Nanobody mutations against a PtrA N-terminal domain-containing protein

The binder covered a largely helical surface, rich in methionine and dotted with charged side chains, on a co-regulatory protein PtrA N-terminal domain-containing protein from an unclassified Pseudomonas. Structures and outcomes alike came from comparing computed complexes, and nothing was measured.

Target sequence: MNHFKSVLLAGAMLLSSTVYAEGGGDRTFAHIEELMRMQQASAMMLTDIEKMPKKDQAPMVGEHMKMLGDVMDQLSKATPDTAMSDKDKMVWMQKHQAIVADVLSQMRREHAMMFSLSHNLN

Starting nanobody, 113 residues numbered sequentially rather than by an antibody scheme: QVQLQESGGGLVQAGGSLRLSCAASGNTFSLYVMGWYRQAPGKEREFVAAIAWSGGAVYADSVKGRFTISRDNAKNTVYLQMNSLKPEDTAVYYCASINRRYWGQGTQVTVSS

The two are predicted to dock like this:
């Protein structure tokens, strides 16, 4: 169990780093890359919360849910620029899907933490 | 309410270094992830770096390896160490809460060739 969770966490971090490597000085992907950075920020925040004593986790999970909610709202409204080439639209969709996958992962981590806090399962 | 104030900008020659500071006051608990953005004349604001409370950091590709973000949580201060500066780094640099839309007023960094 812990080994599998550690592997998934490392894999998610590697994917996030790879996604950051695209879009340096190019404005073509600026908005979706901003969303990726917000998603990565929320993941860093969640990792910090998971390390806190449980008495401190409950209020912090609430703040994380607000931040993740903002990411989800912007993600649901994001669309590729209609002027993009088909190749660029495909890259955009891959970035979008990677963000969605990570947001879903964070929601599951939030749920697991909230369940633990309400049931005192340590 | 959070107030953010940047300092440390200025004029520097290419290849030089600057260190920016961002002091936060007010309810700083909402500043779990802090970041730096920059805006050059006529361009959109762009992400530079962000740092989590425990020190985990992410960087834009254009600055990775040259810039280092850090924080001192006891002082409620975030820093951006900028090394190997290039003329394309010229911009107004803003400190911001990445999940709360609090922004400082900005500090100008000008890198001459």
């Amino acid at each position: 169990m812990n080994h599998f969770k550690s592997v998934l966490l490392a894999g998610a971090m590697l994917l996030s780093s790879t996604v950051y490597a695209e879009g340096g000085g190019d404005r073509t992907f600026a908005h979706i890359e901003e969303l990726m950075r917000m998603q990565q920020a929320s993941a860093m925040m969640l990792t910090d919360i998971e390390k806190m004593p449980k008495k401190d986790q409950a209020p912090m999970v609430g703040e994380h849910m607000k931040m993740l909610g903002d990411v989800m709202d912007q993600l649901s409204k994001a669309t590729p620029d209609t002027a993009m080439s088909d190749k660029d639209k495909m890259v955009w969709m891959q970035k979008h899907q990677a963000i969605v996958a990570d947001v879903l992962s964070q929601m599951r981590r939030e749920h697991a933490m909230m369940f633990s806090l309400s049931h005192n399962l340590n | 309410q959070v107030q953010l104030q940047e300092s440390g900008g200025g004029l520097v020659q290419a290849g030089g270094s600057l260190r920016l500071s961002c002091a936060a006051s007010g309810n700083t608990f909402s500043l779990y992830v802090m970041g730096w953005y920059r805006q050059a004349p006529g361009k959109e604001r762009e992400f530079v770096a962000a740092i989590a409370w425990s020190g985990g950091a992410v960087y834009a590709d254009s600055v990775k390896g040259r810039f280092t973000i850090s924080r001192d949580n006891a002082k409620n201060t975030v820093y951006l160490q900028m090394n190997s500066l290039k003329p394309e780094d010229t911009a107004v640099y803003y400190c911001a809460s990445i999940n709360r839309r609090y922004w400082g007023q900005g500090t100008q960094v000008t890198v001459s060739s």

In the starting binder's CDR1, Phe29 and Tyr32 rested on target Met60, and Val33 on target Ala41 and Met45. In CDR2, Ala52 lay against target Met44, while Trp53 and Ser54 hydrogen-bonded to target Asp48. Ile98 in CDR3 met target Ala41 and Met67, and framework residues Phe47 and Asp61 touched target Arg37 and Ala21, respectively. Each candidate was made from the best design so far, the incumbent, and compared with it.

Grafting Phe29→Ser + Gly56→Asn onto the starting design loosened its predicted grip. Serine removed the CDR1 ring that had covered target Met60, and asparagine added bulk where CDR2 had only grazed target Met44. The candidate could not be placed reliably on the target, so lost hydrophobic contact was only a plausible cause. Neither mutation was kept.

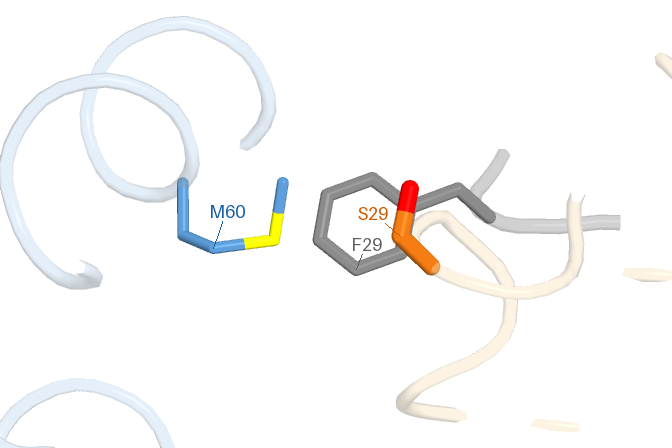
Phe29→Ser near target Met60, with the old side chain gray, the new one orange and the target in blue. In every panel, a dashed line is a polar contact in that particular model; the description keeps to bonds found in a majority of the models.

With Ser54→Asn + Asn99→Ile, the binder was predicted to bind less tightly. Ser54 had hydrogen-bonded to target Asp48 through both backbone and side chain, a geometry that the longer asparagine may not have reproduced. Asn99 in CDR3 had only brushed target Met67 and Asp70. No dependable pose emerged to show what either replacement did, and the starting design remained the incumbent.

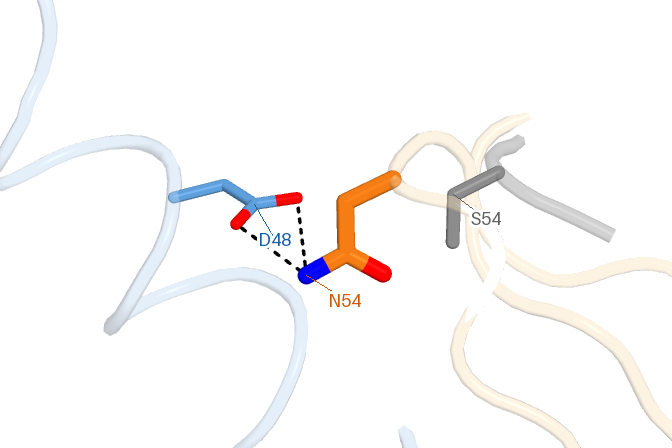
Ser54→Asn beside target Asp48.

The verdict on Ser30→Arg + Ala52→Leu + Trp53→Arg + Asn99→Thr was a predicted gain. In a shifted pose, Leu52 reached target Met45 as well as Met44, and Thr99 settled against target Met67. Tyr32 gained a hydrogen bond to target Asp48, Val33 met target Met67, and Phe47 met target Glu34.

Against this, Arg53 made no lasting contact in place of the backbone bond to target Asp48, Ile98 left target Ala41, and the previously unengaged position 30 now held a positive charge near target Lys66. Better coverage of the methionines may have outweighed these costs, though no single mutation could be credited. All four were carried forward.

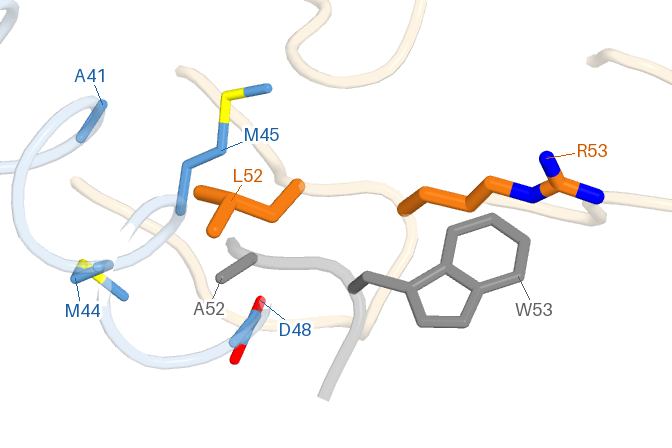
Ala52→Leu + Trp53→Arg with target Ala41, Met44, Met45 and Asp48.

Adding Tyr32→Arg + Arg100→Ile to the new incumbent greatly weakened its modelled hold. Tyr32 had nestled among target Met45, Met52 and Met60 while hydrogen-bonding to Asp48, a mixed site well suited to an aromatic ring with a polar tip. Arginine could in principle pair with the aspartate but would probably replace the ring poorly. Arg100 had only skimmed target Met38 and Gln74. The candidate had no reliable pose and was dropped.

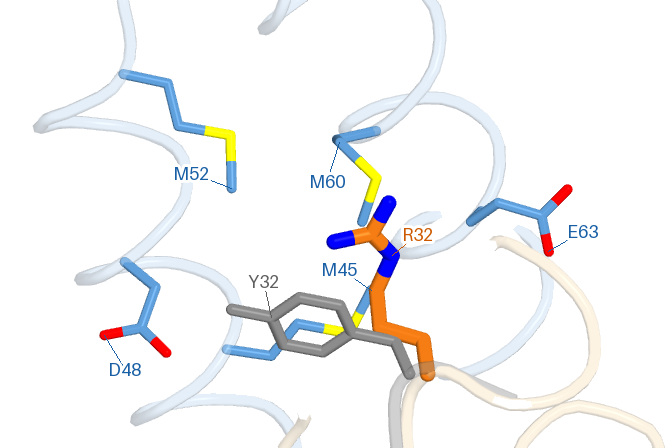
Tyr32→Arg laid onto the incumbent's pose among target Met45, Asp48, Met52, Met60 and Glu63.

With Leu52→Lys + Tyr59→Phe, computed binding was far weaker, and the pair was discarded. Lysine put a charge where leucine had lain on target Met44 and Met45. Tyr59 had bonded to target Arg37 through the backbone, which phenylalanine should also allow. That made lysine the likelier culprit, although the pose was uncertain and neither mutation was tested alone.

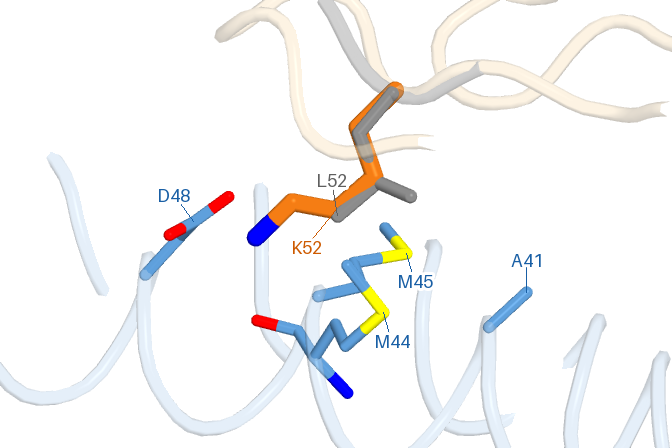
Leu52→Lys laid onto the incumbent's pose beside target Ala41, Met44, Met45 and Asp48.

Val33→Arg + Val58→Gln came out as a large predicted loss. Val33 had fitted against target Met45 and Met67, and Val58 against target Arg37 and Ala41. Both compact hydrophobic groups became longer, polar ones, which would presumably be harder to bury against a helix. No trustworthy placement was found, and both valines stayed.

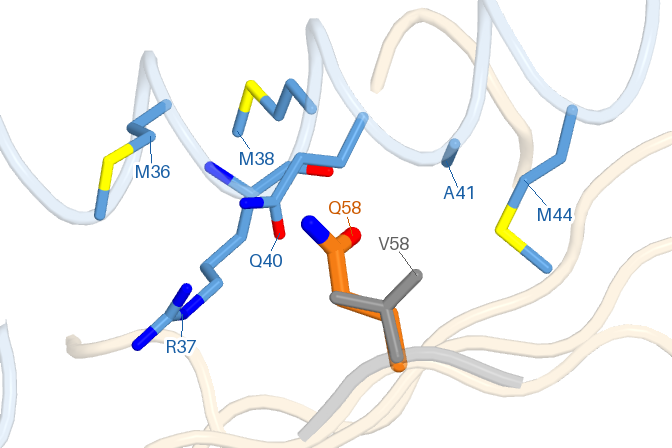
Val58→Gln laid onto the incumbent's pose near target Arg37, Gln40, Ala41 and Met44.

Introducing Gly56→Val + Arg101→Gly sharply loosened the predicted grip. Glycine removed the side chain with which Arg101 had formed a salt bridge to target Asp70, and may also have made CDR3 more flexible. Valine could have strained CDR2 where Gly56 had lightly touched target Met44. The pose was unresolved, and the incumbent stood.

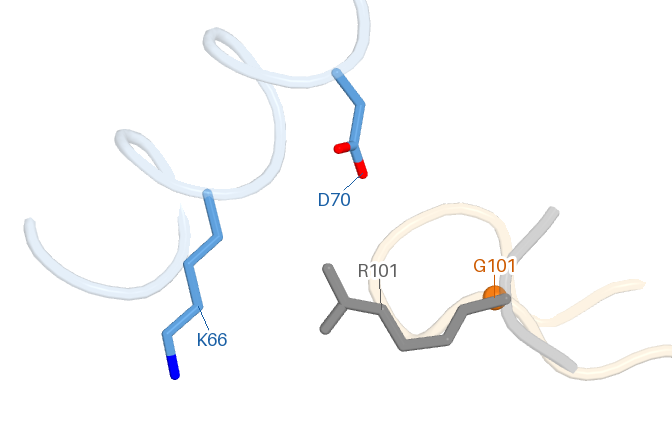
Arg101→Gly laid onto the incumbent's pose with target Lys66 and Asp70.

With Leu52→Met alone, the binder was expected to bind far less tightly. Leucine had covered target Met44 and Met45, whereas the methionine variant found no convincing pose. Hydrophobicity was evidently not enough here. A shorter, less flexible side chain may have fitted better, but the contacts did not explain so large a loss. Leucine was retained.

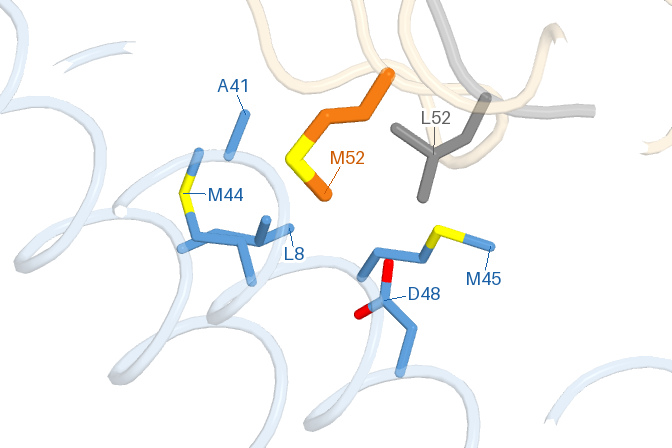
Leu52→Met with target Leu8, Ala41, Met44, Met45 and Asp48.

For Ala57→Tyr + Thr99→His, the computed verdict was a gain. His99 kept threonine's contact with target Met67 and also leaned on target Lys66, while neighbouring Arg100 gained a hydrogen bond to target Gln74. Tyr57, despite its size, only grazed target Met44, as alanine had. The contacts pointed toward CDR3 without isolating its contribution, and both mutations joined the incumbent.

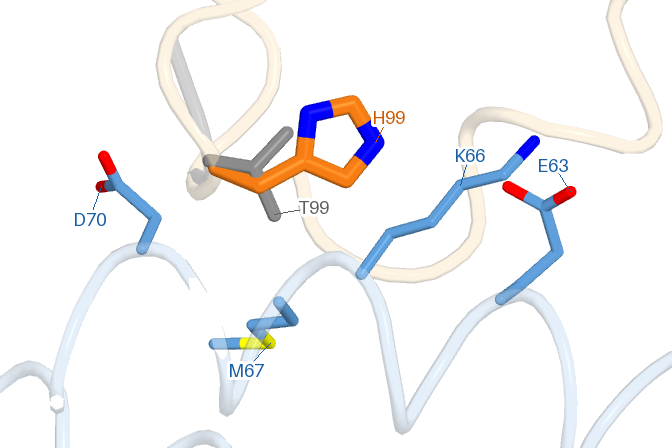
Thr99→His near target Glu63, Lys66, Met67 and Asp70, with the old binder laid onto the new pose.

Grafting His99→Val onto that incumbent improved its predicted grip. The pose shifted, and Val99 sat against target Met45, Glu63 and Met67. Arg100 exchanged its bond to target Gln74 for a salt bridge with target Glu63, while also lying against the like-charged target Lys66. Arg30 eased away from target Glu63, and Ile98 from target Met67. The gain belonged to this one mutation, probably because a small hydrophobic branch suited the methionines and let the loop reseat. Valine was kept.

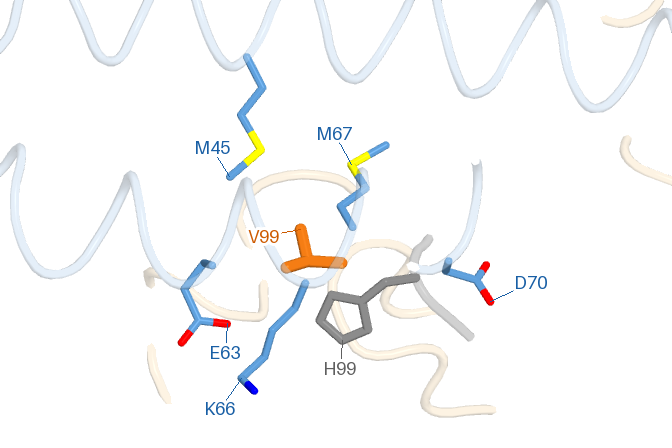
His99→Val among target Met45, Glu63, Lys66, Met67 and Asp70.

With Phe29→Leu + Ser54→Asn + Tyr59→Trp + Arg100→Ile, modelled binding fell steeply. The candidate gave up the Phe29 ring on target Pro59, Met60 and Glu63, the Ser54 hydroxyl at target Asp48, and the Arg100 salt bridge to target Glu63. It also enlarged position 59, which had made a backbone bond to target Arg37. Blame could not be divided among the four, and the candidate, lacking a credible pose, was set aside.

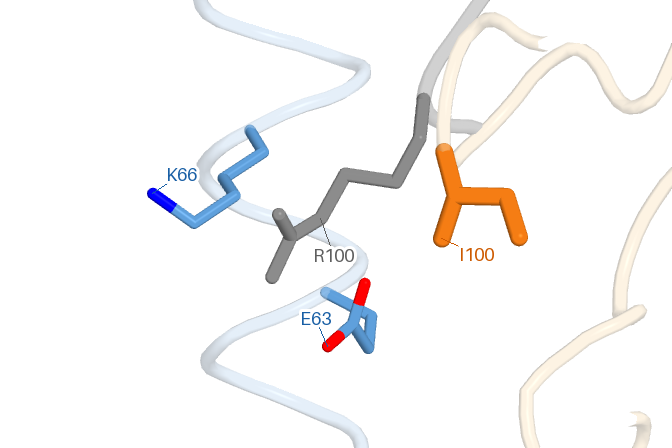
Arg100→Ile laid onto the incumbent's pose beside target Glu63 and Lys66.

Gly56→Asn + Val99→Asn registered a large predicted loss. In an altered pose, Asn56 pressed more closely on target Met44 than glycine had, and Asn99 left valine's site to hydrogen-bond with target Asp70. The Arg100 salt bridge moved from target Glu63 to Glu34, and Arg30 approached the like-charged target Lys66. Ile98 regained target Met67, but Phe47 lost target Met38 and Leu52 lost target Ala41. The new contacts apparently did not repay the lost hydrophobic fit, and the incumbent stayed.

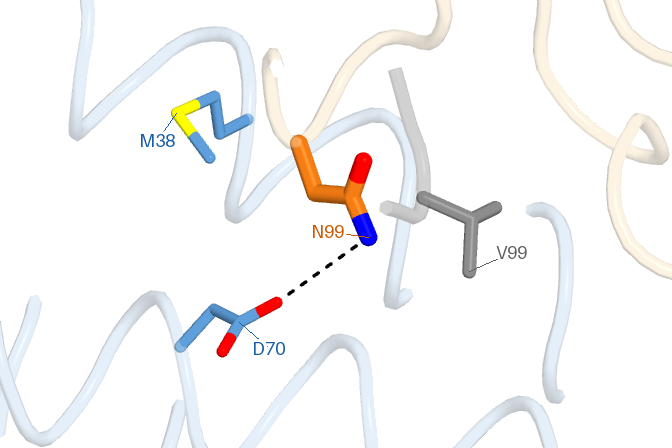
Val99→Asn with target Met38 and Asp70, the old binder laid onto the new pose.

Putting Tyr32→Met + Ser54→Arg + Arg100→Ala + Arg101→His into the incumbent greatly weakened its computed hold. Both hydroxyls that had bonded to target Asp48 were removed, along with the ring among target Met45, Met52 and Met60. So were the CDR3 arginines that had paired with target Glu63 and Asp70. Any of these losses could have mattered. The candidate had no settled placement and was rejected.

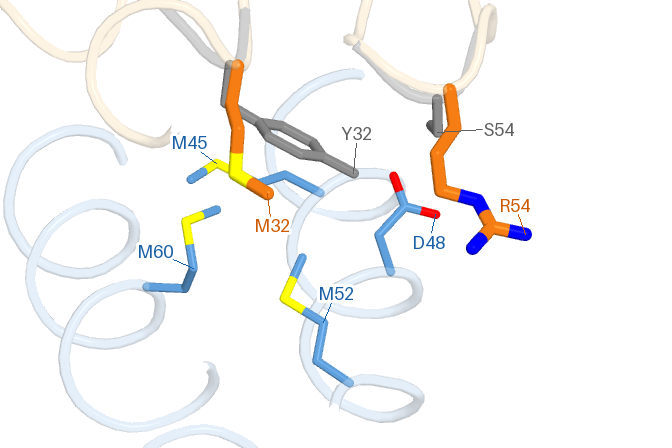
Tyr32→Met + Ser54→Arg laid onto the incumbent's pose with target Met45, Asp48, Met52 and Met60.

With Arg30→Ala + Gly56→Ser + Tyr57→Ile + Ile98→Val, the binder was predicted to bind much less tightly. Positions 30 and 57 lost their faint contacts with target Glu63 and Met44, respectively, while Ser56 brushed target Met44 as glycine had. Ile98 had rested on target Met38, but the shorter valine only skimmed it and target Ala41. As the pose moved, Val58 gained target Met44, Val33 lost target Met67, and Phe47 lost target Glu34 and Met38. Mostly peripheral mutations thus seemed to disturb packing elsewhere, and none was kept.

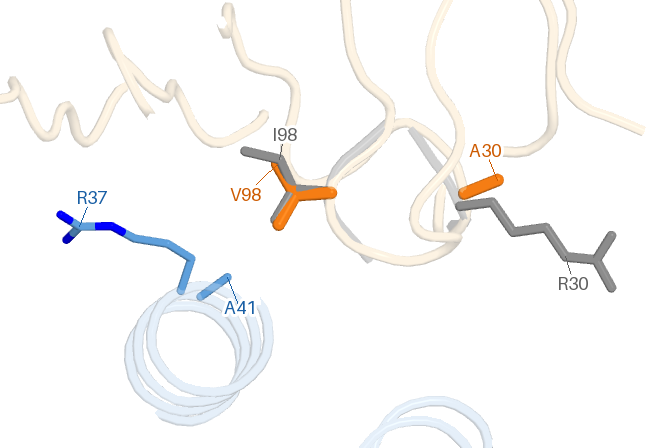
Ile98→Val + Arg30→Ala with target Arg37 and Ala41, the old binder laid onto the new pose.

The verdict on Tyr32→Thr + Tyr59→Glu was a heavy predicted loss. Threonine retained a hydroxyl but was probably too short to span the methionines and reach target Asp48 as Tyr32 had. Glutamate placed a negative charge at the position that had made a backbone bond to target Arg37, yet any attraction failed to rescue the pair. No reliable pose resulted, and both tyrosines remained.

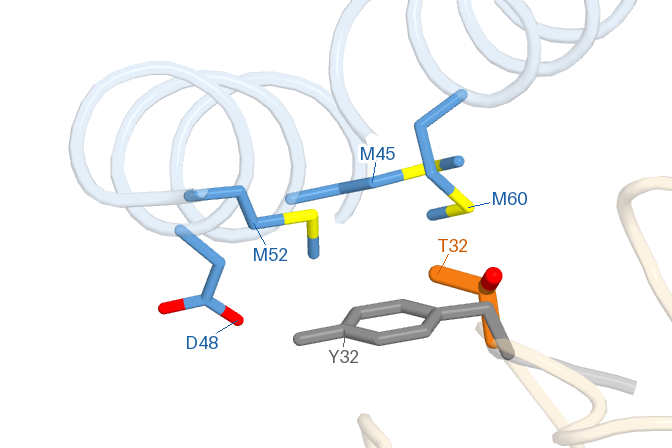
Tyr32→Thr laid onto the incumbent's pose among target Met45, Asp48, Met52 and Met60.

Grafting Leu52→Val + Ile98→Leu onto the incumbent tightened its predicted grip. The local contacts did not explain this: Val52 kept only target Met44, where leucine had also covered Ala41 and Met45, and Leu98 traded firm contact with target Met38 for light touches on Met38 and Met67. Elsewhere, Phe47 lost target Met38, but Tyr37 met target Glu34, Asp61 made a backbone hydrogen bond to target Glu33, and Arg101 added a salt bridge to target Glu34. The pair may have let the framework and CDR3 engage this acidic end of the site. Both were carried forward.

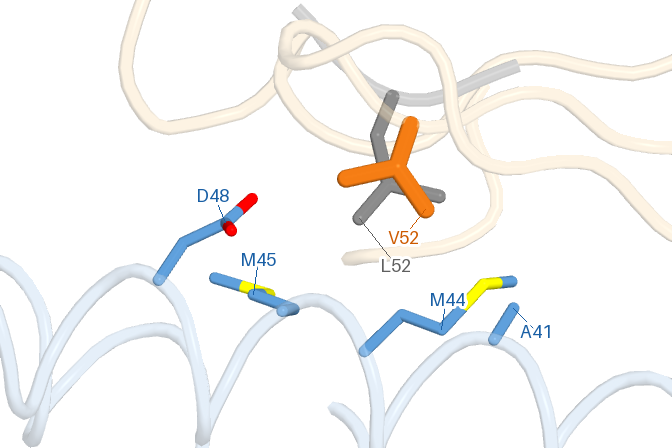
Leu52→Val beside target Ala41, Met44, Met45 and Asp48.

With Phe29→Asn + Val52→Asp + Leu98→Ile + Arg100→Gln, expected binding was far weaker. Asparagine replaced the ring on target Pro59, Met60 and Glu63, aspartate brought a charge to the contact with target Met44, and glutamine could not keep the salt bridge to target Glu63. These seemed likelier causes than restoring isoleucine at the lightly engaged position 98, where earlier incumbents had carried it. The candidate could not be placed with confidence and was dropped.

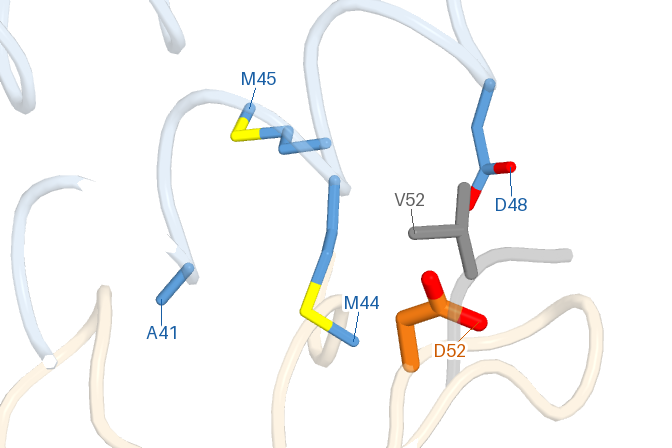
Val52→Asp with target Ala41, Met44, Met45 and Asp48.

The best design therefore carried Ser30→Arg + Ala52→Val + Trp53→Arg + Ala57→Tyr + Ile98→Leu + Asn99→Val. It was predicted to bind far better than the start, with a confidently modelled interface.

Final sequence: QVQLQESGGGLVQAGGSLRLSCAASGNTFRLYVMGWYRQAPGKEREFVAAIVRSGGYVYADSVKGRFTISRDNAKNTVYLQMNSLKPEDTAVYYCASLVRRYWGQGTQVTVSS

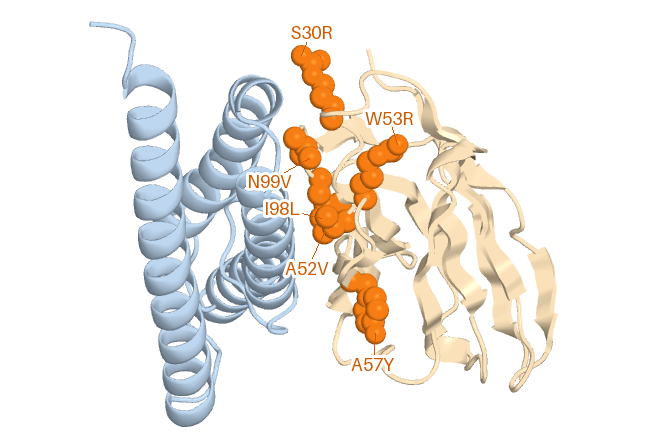
The whole final complex, with the target pale blue, the binder pale orange and side chains that differ from the start as orange spheres.

The predictions favored a binder that covered the target's methionines with aromatic rings at Phe29 and Tyr32 and compact hydrophobic side chains at Val33, Val52 and Val99. Around that core, they favored hydroxyls at Tyr32 and Ser54 for target Asp48, and arginines at 100 and 101 for target Glu63, Asp70 and Glu34. Arg30 also paired with target Glu63 in the final model, while Tyr37, Phe47, Val58, Tyr59 and Asp61 covered the target stretch from Glu33 to Gln40.

Only two preferences were isolated by single mutations: valine over histidine at binder position 99, and leucine over methionine at 52. The combined candidates suggested, less firmly, that the predictions disfavored charged or longer polar side chains at the binder's contacting valines, replacement of Gly56 or Ser54, and loss of the CDR1 rings or the CDR3 arginines.